# Designing a minibinder against a Stress responsive A/B Barrel Domain protein

The target is a Stress responsive A/B Barrel Domain protein from Pacificibacter.

Target sequence: MIIHSVYCAIRAETEQKKIDAVFAKLEKLVTVCDGLLSFQTGPNIDLEHKSQKFTHGFVMKFDSQSALEAYAVHPDHIAAGGDLVAICEGGGDGIMVFDLAV

Starting minibinder: SKKLKELGEELVRKAGAPLSVIRKILREIEEEVKKEYKGKVLWIPLALATDGKWVANVVFKKGDDIINVTVVVDTAKELVEELEKILEEVEQ

A model of the two together, with the target as the first chain:
């Protein structure tokens, strides 16, 4: 099982409804991508003040590395990823990804 | 550019190669576009999907706007052609 964790530096002026729309598009990928088991997101409470610029994030679970690899090249994921990058500070530099094999 | 044209031609010639070879060429195209269009192109994932479709996504600045374009095509040649069209728009 792979835990795909994504953290993003969304620009401060971005309207909340725009942020919600992008995350809803990402969540819909659960119904589209085989082996994508779950999508979770929530407020970054940043208790220890260590998030740096990364204000938002989400976690996806995949049943296998092959499922993650198919997701990575899936057109719907690629399009949603572009929407996310478009609202991030620094483009692709505003995204940090951890892929943990568990 | 001359380097990008050479990489596009290489992708077309090697479209039937093993996936590792294709991915390497795609990454080289991505890096050359980022270098040549620094400050304009923010994101350019290129992929060969598991169903055999070629995917290009370009996120770029145009004035005060940020534009996200995704194309899905059947061949490496079509991918190169669509990418060229998108990059012409980046320059406008």
């Amino acid at each position: 099982m792979i835990i795909h964790s994504v953290y993003c530096a969304i620009r401060a002026e971005t309207e909340q409804k725009k942020i919600d729309a992008v995350f809803a598009k990402l969540e819909k990928l659960v119904t589209v991508c085989d082996g994508l088991l779950s999508f979770q997101t929530g407020p970054n409470i940043d208790l220890e003040h260590k998030s740096q610029k990364f204000t938002h994030g989400f976690v996806m679970k995949f049943d296998s590395q092959s499922a993650l690899e198919a997701y990575a090249v899936h057109p719907d994921h690629i399009a949603a990823g572009g929407d996310l990058v478009a609202i991030c500070e620094g483009g692709g530099d505003g995204i940090m990804v951890f892929d943990l094999a568990v | 550019s001359k380097k990008l044209k050479e990489l596009g031609e290489e992708l077309v010639r090697k479209a039937g190669a093993p996936l590792s070879v294709i991915r390497k060429i795609l990454r080289e195209i991505e890096e050359e576009v980022k270098k040549e269009y620094k400050g304009k192109v923010l994101w350019i994932p290129l992929a060969l999907a598991t169903d055999g479709k070629w995917v290009a996504n370009v996120v770029f600045k145009k004035g005060d706007d940020i534009i996200n374009v995704t194309v899905v095509v059947d061949t490496a040649k079509e991918l190169v052609e669509e990418l060229e069209k998108i990059l012409e728009e980046v320059e406008q």

All structures and binding effects described here come from computation rather than measurement.

## The central strands

Round 1 applies N57D and V59I to the starting design, which serves as the template, the best design so far. Both sit on the binder's second strand, where N57 rests against the target's I78 and V59 against its G82 and A86. The variant is a poorer predicted binder and is set aside.

The new side chains keep the same partners, and the binder's P45 settles against I78. Placing a charged aspartate beside a hydrophobic residue may be costly, or isoleucine may be too bulky, but the two effects cannot be separated.

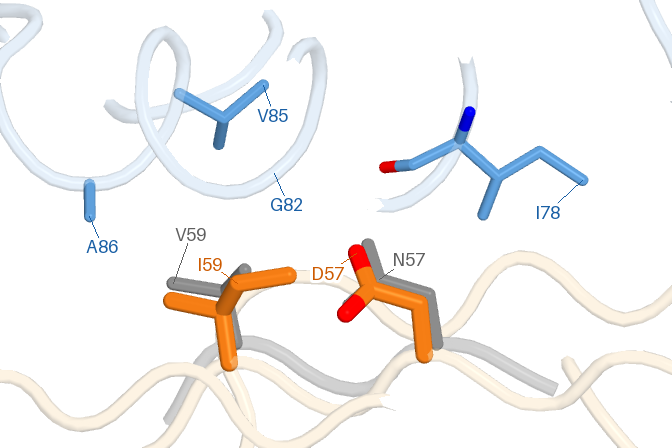
V59I and N57D near the target's I78, G82, V85 and A86, with old side chains gray, new ones orange and target residues blue. Here and below, any dashes link polar atoms that lie close in one sampled model; a bond that most other predictions lack is treated as absent in the text.

Round 2 makes the edit A49L on the first strand, where the small alanine lies against the target's V73. The result is a far poorer predicted binder, and alanine stays. No reliable bound arrangement emerges for the variant. The likely explanation is that the two proteins approach too closely here to admit a leucine.

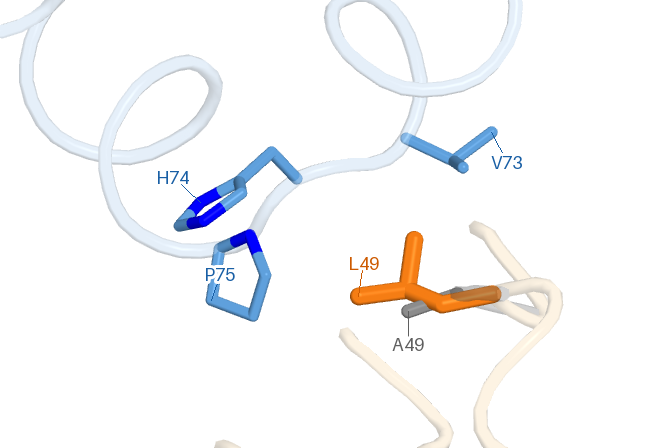
A49L, laid onto the template's pose, beside the target's V73, H74 and P75.

In round 3, W43K replaces a first-strand tryptophan that covers the target's V85 and G92. This too gives a far poorer predicted binder, so the tryptophan is retained. Again the complex cannot be modelled with confidence. Glycine leaves the target's backbone exposed to a broad, flat ring, and a slender, charged lysine probably cannot cover the same surface.

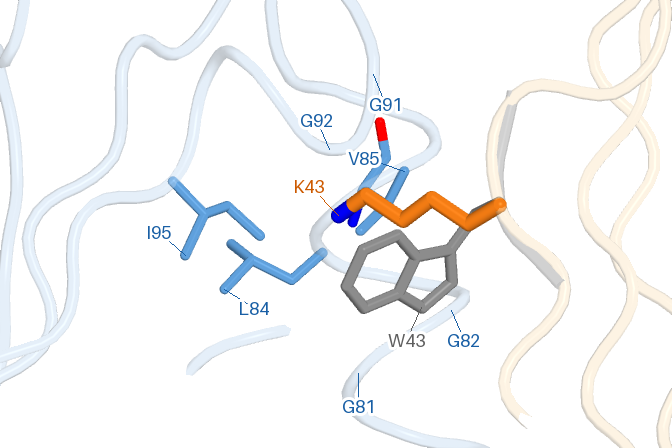
W43K, laid onto the template's pose, with the target's G81, G82, L84, V85, G91, G92 and I95.

## The first and third strands

Round 4 combines P45Q and I66M. P45, on the first strand, only grazes the target's I78, while I66, on the third, leans on its A86. The variant is neither a better nor a poorer predicted binder, and the template stands.

Q45 now lies against I78 and forms a hydrogen bond with the backbone of the target's A72, while M66 keeps the contact with A86. An added hydrogen bond need not help, since polar groups must give up water to form it.

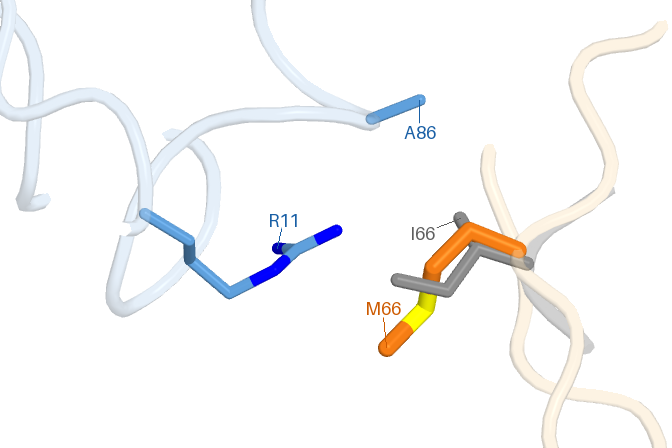
I66M with the target's R11 and A86.

Round 5 brings L42I, L48K and V72A. On the first strand, L42 brushes the target's G91 and G92, and L48 brushes its V73. On the third, the binder's V72 meets the target's P75. Together they give a comparable predicted binder, and none is adopted.

I42 lightly touches V85 and G91, K48 remains at the fringe of V73, and the new alanine still reaches P75. These positions appear to tolerate some variation in size or shape.

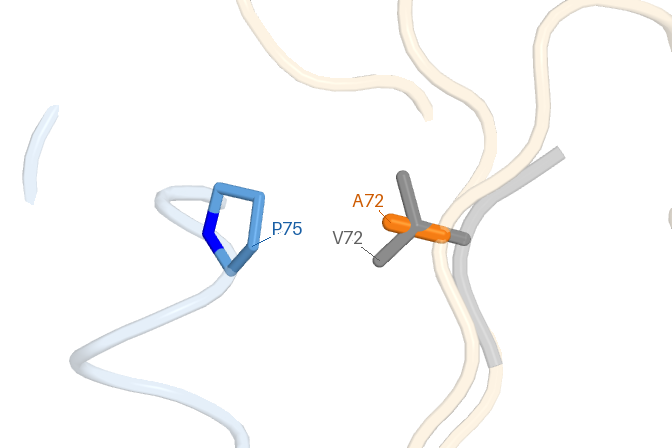
V72A next to the target's P75.

Round 6 introduces L42P alone, replacing the leucine that skims the target's G91 and G92. The design becomes a poorer predicted binder, so leucine remains. P42 makes no lasting contact with the target. Because isoleucine was tolerated, the backbone may matter more here than the side chain: proline has no amide hydrogen to donate and can distort a strand.

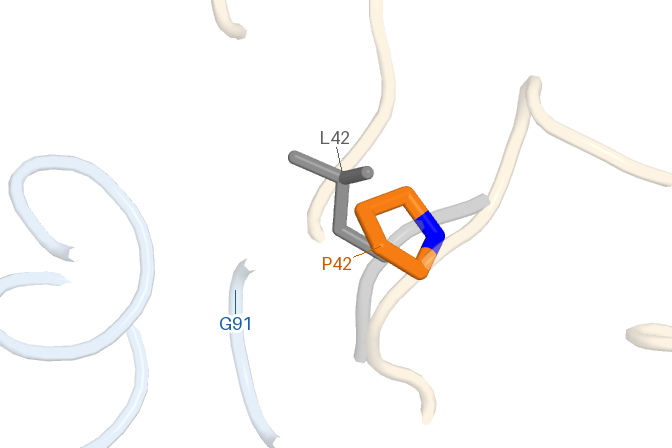
L42P near the target's G91.

Round 7 tests P45E, at the proline that makes only glancing contact with the target's I78. This variant is a better predicted binder and becomes the template.

E45 rests properly against I78. Its methylene groups may supply the nonpolar contact while its charged tip stays in water, and removing proline may ease the strand. Glutamine reached I78 too, without a gain, but it came with I66M, so it is unclear whether the charge matters.

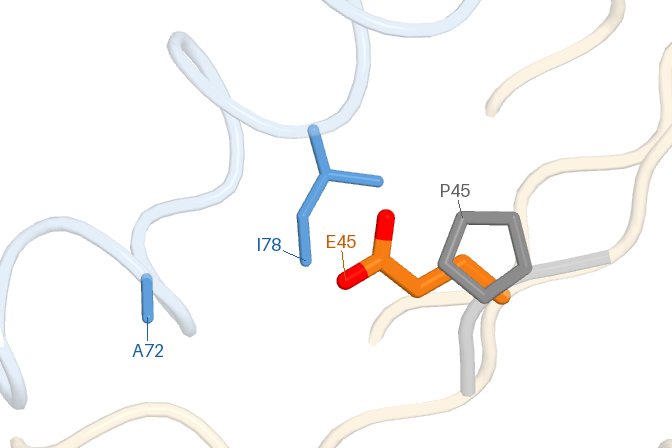
P45E with the target's A72 and I78.

## The middle of the sheet and the loops

In round 8, N57L puts a hydrophobic side chain in place of the asparagine touching the target's I78. The outcome is a poorer predicted binder, and the edit is dropped.

L57 contacts both I78 and G82 of the target, but the binder's N68 loses its hydrogen bond to the backbone of the target's A79. Leucine may crowd the helix enough to disturb that neighboring interaction. A new contact can come at the expense of an existing one.

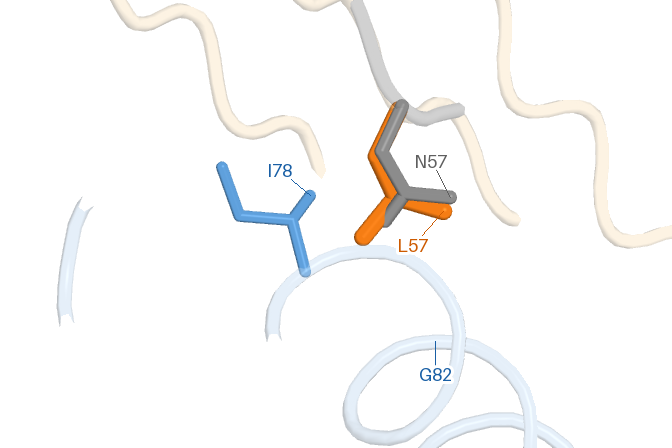
N57L against the target's I78 and G82.

Round 9 makes A15S in a binder loop that has no consistent contact with the target. The variant is an equally good predicted binder and is not taken forward. Serine also stays clear of the target, so its hydroxyl presumably has little to contribute.

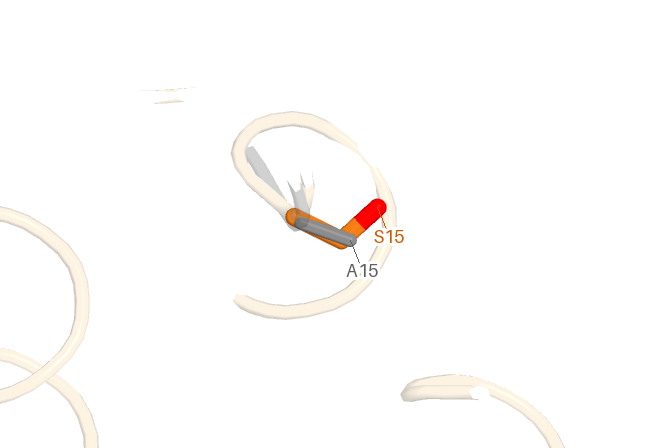
A15S, with no target residue close enough to be drawn.

Round 10 pairs K3S with A49S. K3 lies near the binder's amino terminus, off the interface, and A49 in the current template sits against the target's P75. The pair yields a better predicted binder, and both edits enter the template.

S49 keeps the P75 contact, and S3 remains away from the target. Serine is small enough for a space that apparently excludes leucine. The contacts do not explain the gain, however, and neither edit can be given the credit alone.

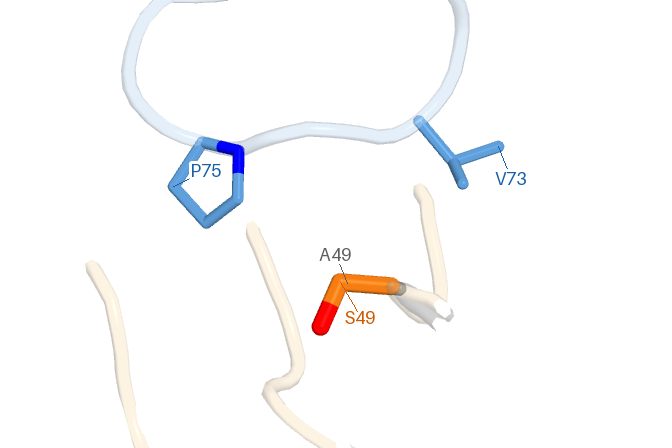
A49S beside the target's V73 and P75.

Round 11 tries A17S, at another loop position without a regular partner on the target. An essentially equivalent predicted binder results, leaving the template as it is. S17 finds no partner either, as might be expected of a small change away from the interface.

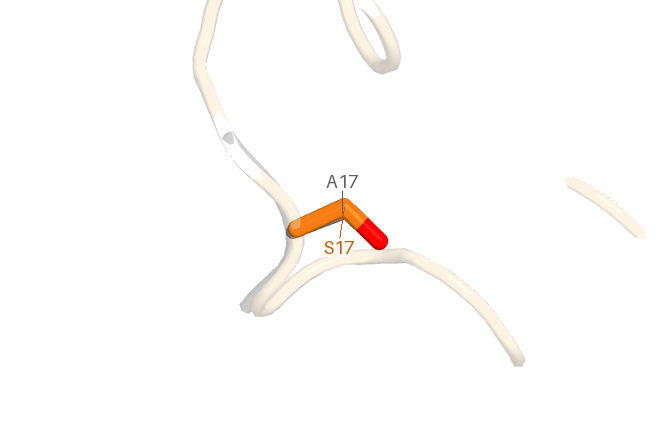
A17S, with no target residue near enough to appear.

## The rim and the supporting scaffold

Round 12 combines R27K in the second helix, K38P in a loop and K53E on the second strand. None of the original residues holds a contact with the target. The variant is about as good a predicted binder as the template, and the edits are not kept. Only E53 comes within reach, brushing the target's P75, and so light a touch probably counts for little.

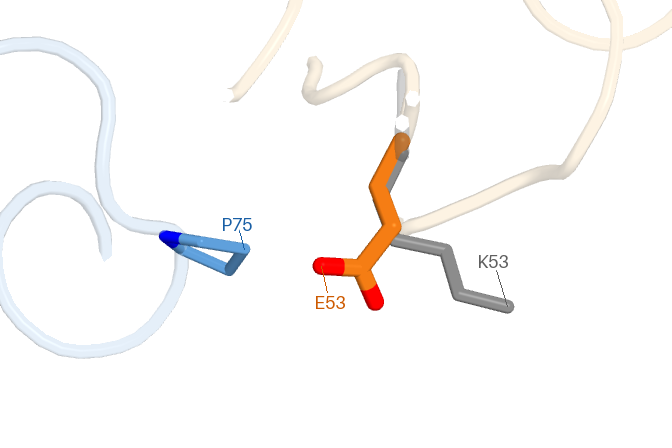
K53E near the target's P75.

In round 13, L42K replaces the leucine that now just grazes the target's G92. It makes neither a better nor a poorer predicted binder, so L42 stays. Lysine grazes G92 in the same way. With leucine, isoleucine and lysine all accepted and proline disfavored, the position seems to need an ordinary strand backbone more than a particular side chain.

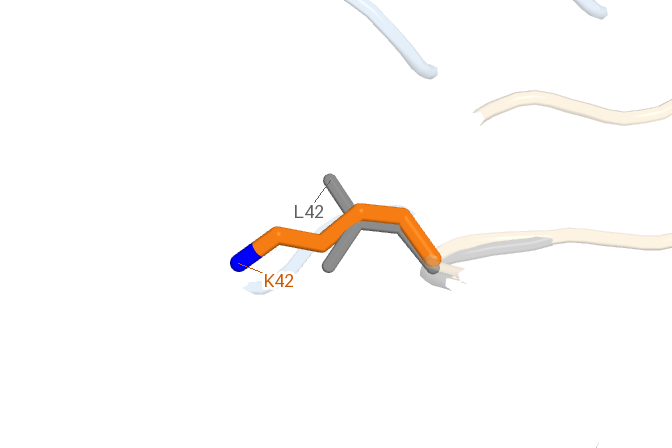
L42K, with no target residue close enough to be shown.

Round 14 puts A17S and K53E together, replacing a loop alanine and a second-strand lysine that both stand clear of the target. The combination is a far poorer predicted binder and is discarded.

The variant has no dependable modelled position on the target. Yet A17S was neutral alone, and K53E belonged to a neutral set in round 12. The contacts offer no explanation, beyond a caution that edits tolerated in one setting may not be tolerated in another.

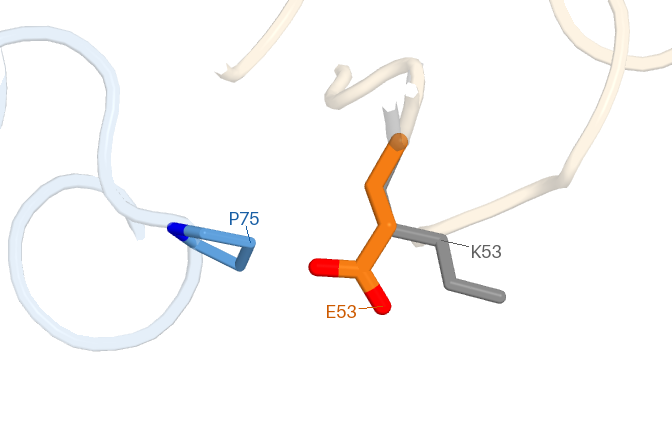
K53E, laid onto the template's pose, near the target's P75.

## Along the target's helices

Round 15 makes G16N, K38P and N57G. G16 and K38 occupy loops away from the target, while N57 lies against its I78. This is a better predicted binder, and all three edits are carried into the template.

The loop residues remain out of contact, and G57 scarcely reaches I78. The binder's W43, meanwhile, leaves the target's G92 and settles on I78 and G82. Removing the side chain at 57 may make room for the tryptophan, which would fit the poorer results with leucine and, less cleanly, aspartate. The loop edits could also contribute, since N57G is not tested alone.

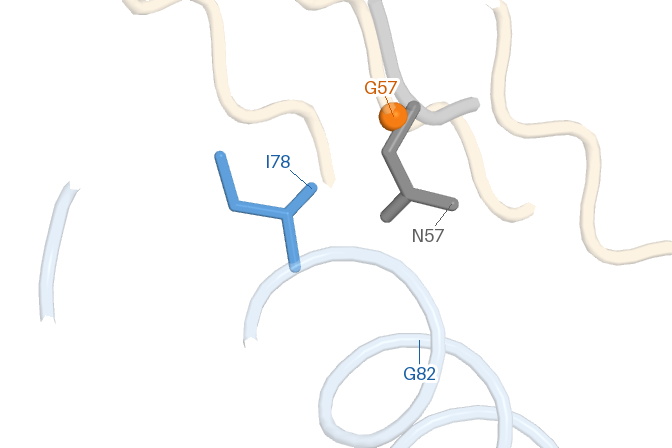
N57G with the target's I78 and G82.

Round 16 tests T50F in the loop after the first strand, where threonine touches the target's A70. The variant is a similar predicted binder, and threonine is kept. F50 spreads across the target's E69, A70 and V73, but the wider contact brings no clear gain, perhaps because the ring remains partly exposed at this edge.

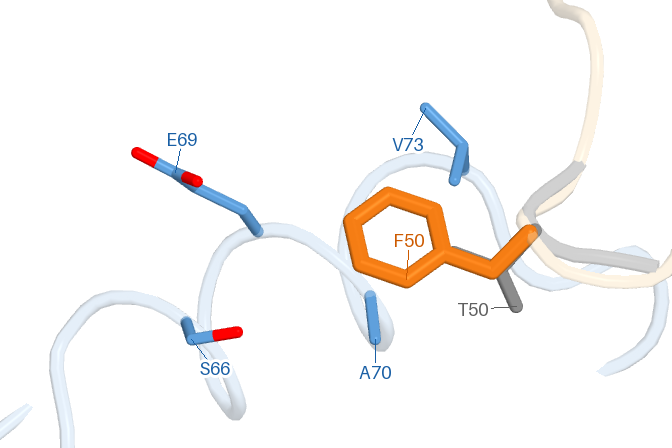
T50F with the target's S66, E69, A70 and V73.

Round 17 makes N68R on the third strand. The asparagine lies over the target's G82 and forms hydrogen bonds with its D83 and the backbone of its A79. Arginine gives a poorer predicted binder, so N68 stays.

R68 forms a salt bridge with D83 and rests on D83 and A86, while the binder's W43 picks up the target's G81. However, the bond to A79 disappears, and the new positive charge comes close to the target's K18. That loss and the repulsion probably outweigh the salt bridge.

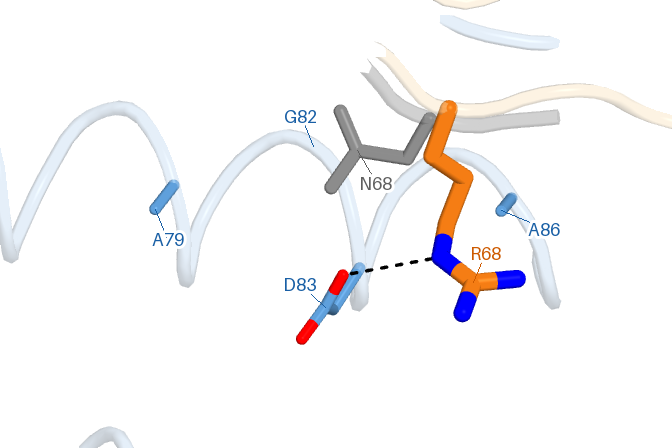
N68R with the target's A79, G82, D83 and A86.

## The complete interface

The best design is the template from round 15, carrying K3S, G16N, K38P, P45E, A49S and N57G. It is a far better predicted binder than the starting design, and its interface is modelled with confidence.

Final sequence: SKSLKELGEELVRKANAPLSVIRKILREIEEEVKKEYPGKVLWIELALSTDGKWVAGVVFKKGDDIINVTVVVDTAKELVEELEKILEEVEQ

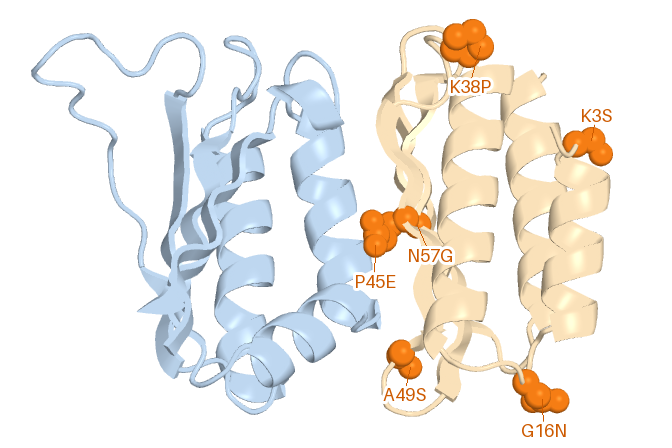
The final complex, with the target pale blue, the binder pale orange and the side chains that differ from the start as orange spheres.

The predictions favor a sheet fitted closely against the target's helical surface from A70 to A86. The binder's W43 supplies a large aromatic face for the target's I78, G82 and V85, plausibly helped by glycine at 57. E45 adds contact with I78, and V55, V59 and I66 provide nonpolar cover for P75, I78, G82, V85 and A86.

Elsewhere, compact side chains suit the modelled fit: binder A47 meets target V73, T50 meets A70, T70 meets A79, and S49 and V72 meet P75. Position 68 favors a short, neutral amide that can hydrogen-bond to the target's A79 backbone and D83. Position 42 accepts varied side chains, and in the final model its backbone forms a hydrogen bond with that of the target's G92.

The predictions argue against proline at 42, lysine at 43, leucine at 49 or 57, arginine at 68, and the pairs N57D with V59I and A17S with K53E. On this surface, they favor a close fit that preserves the backbone hydrogen bonds over simply adding bulk.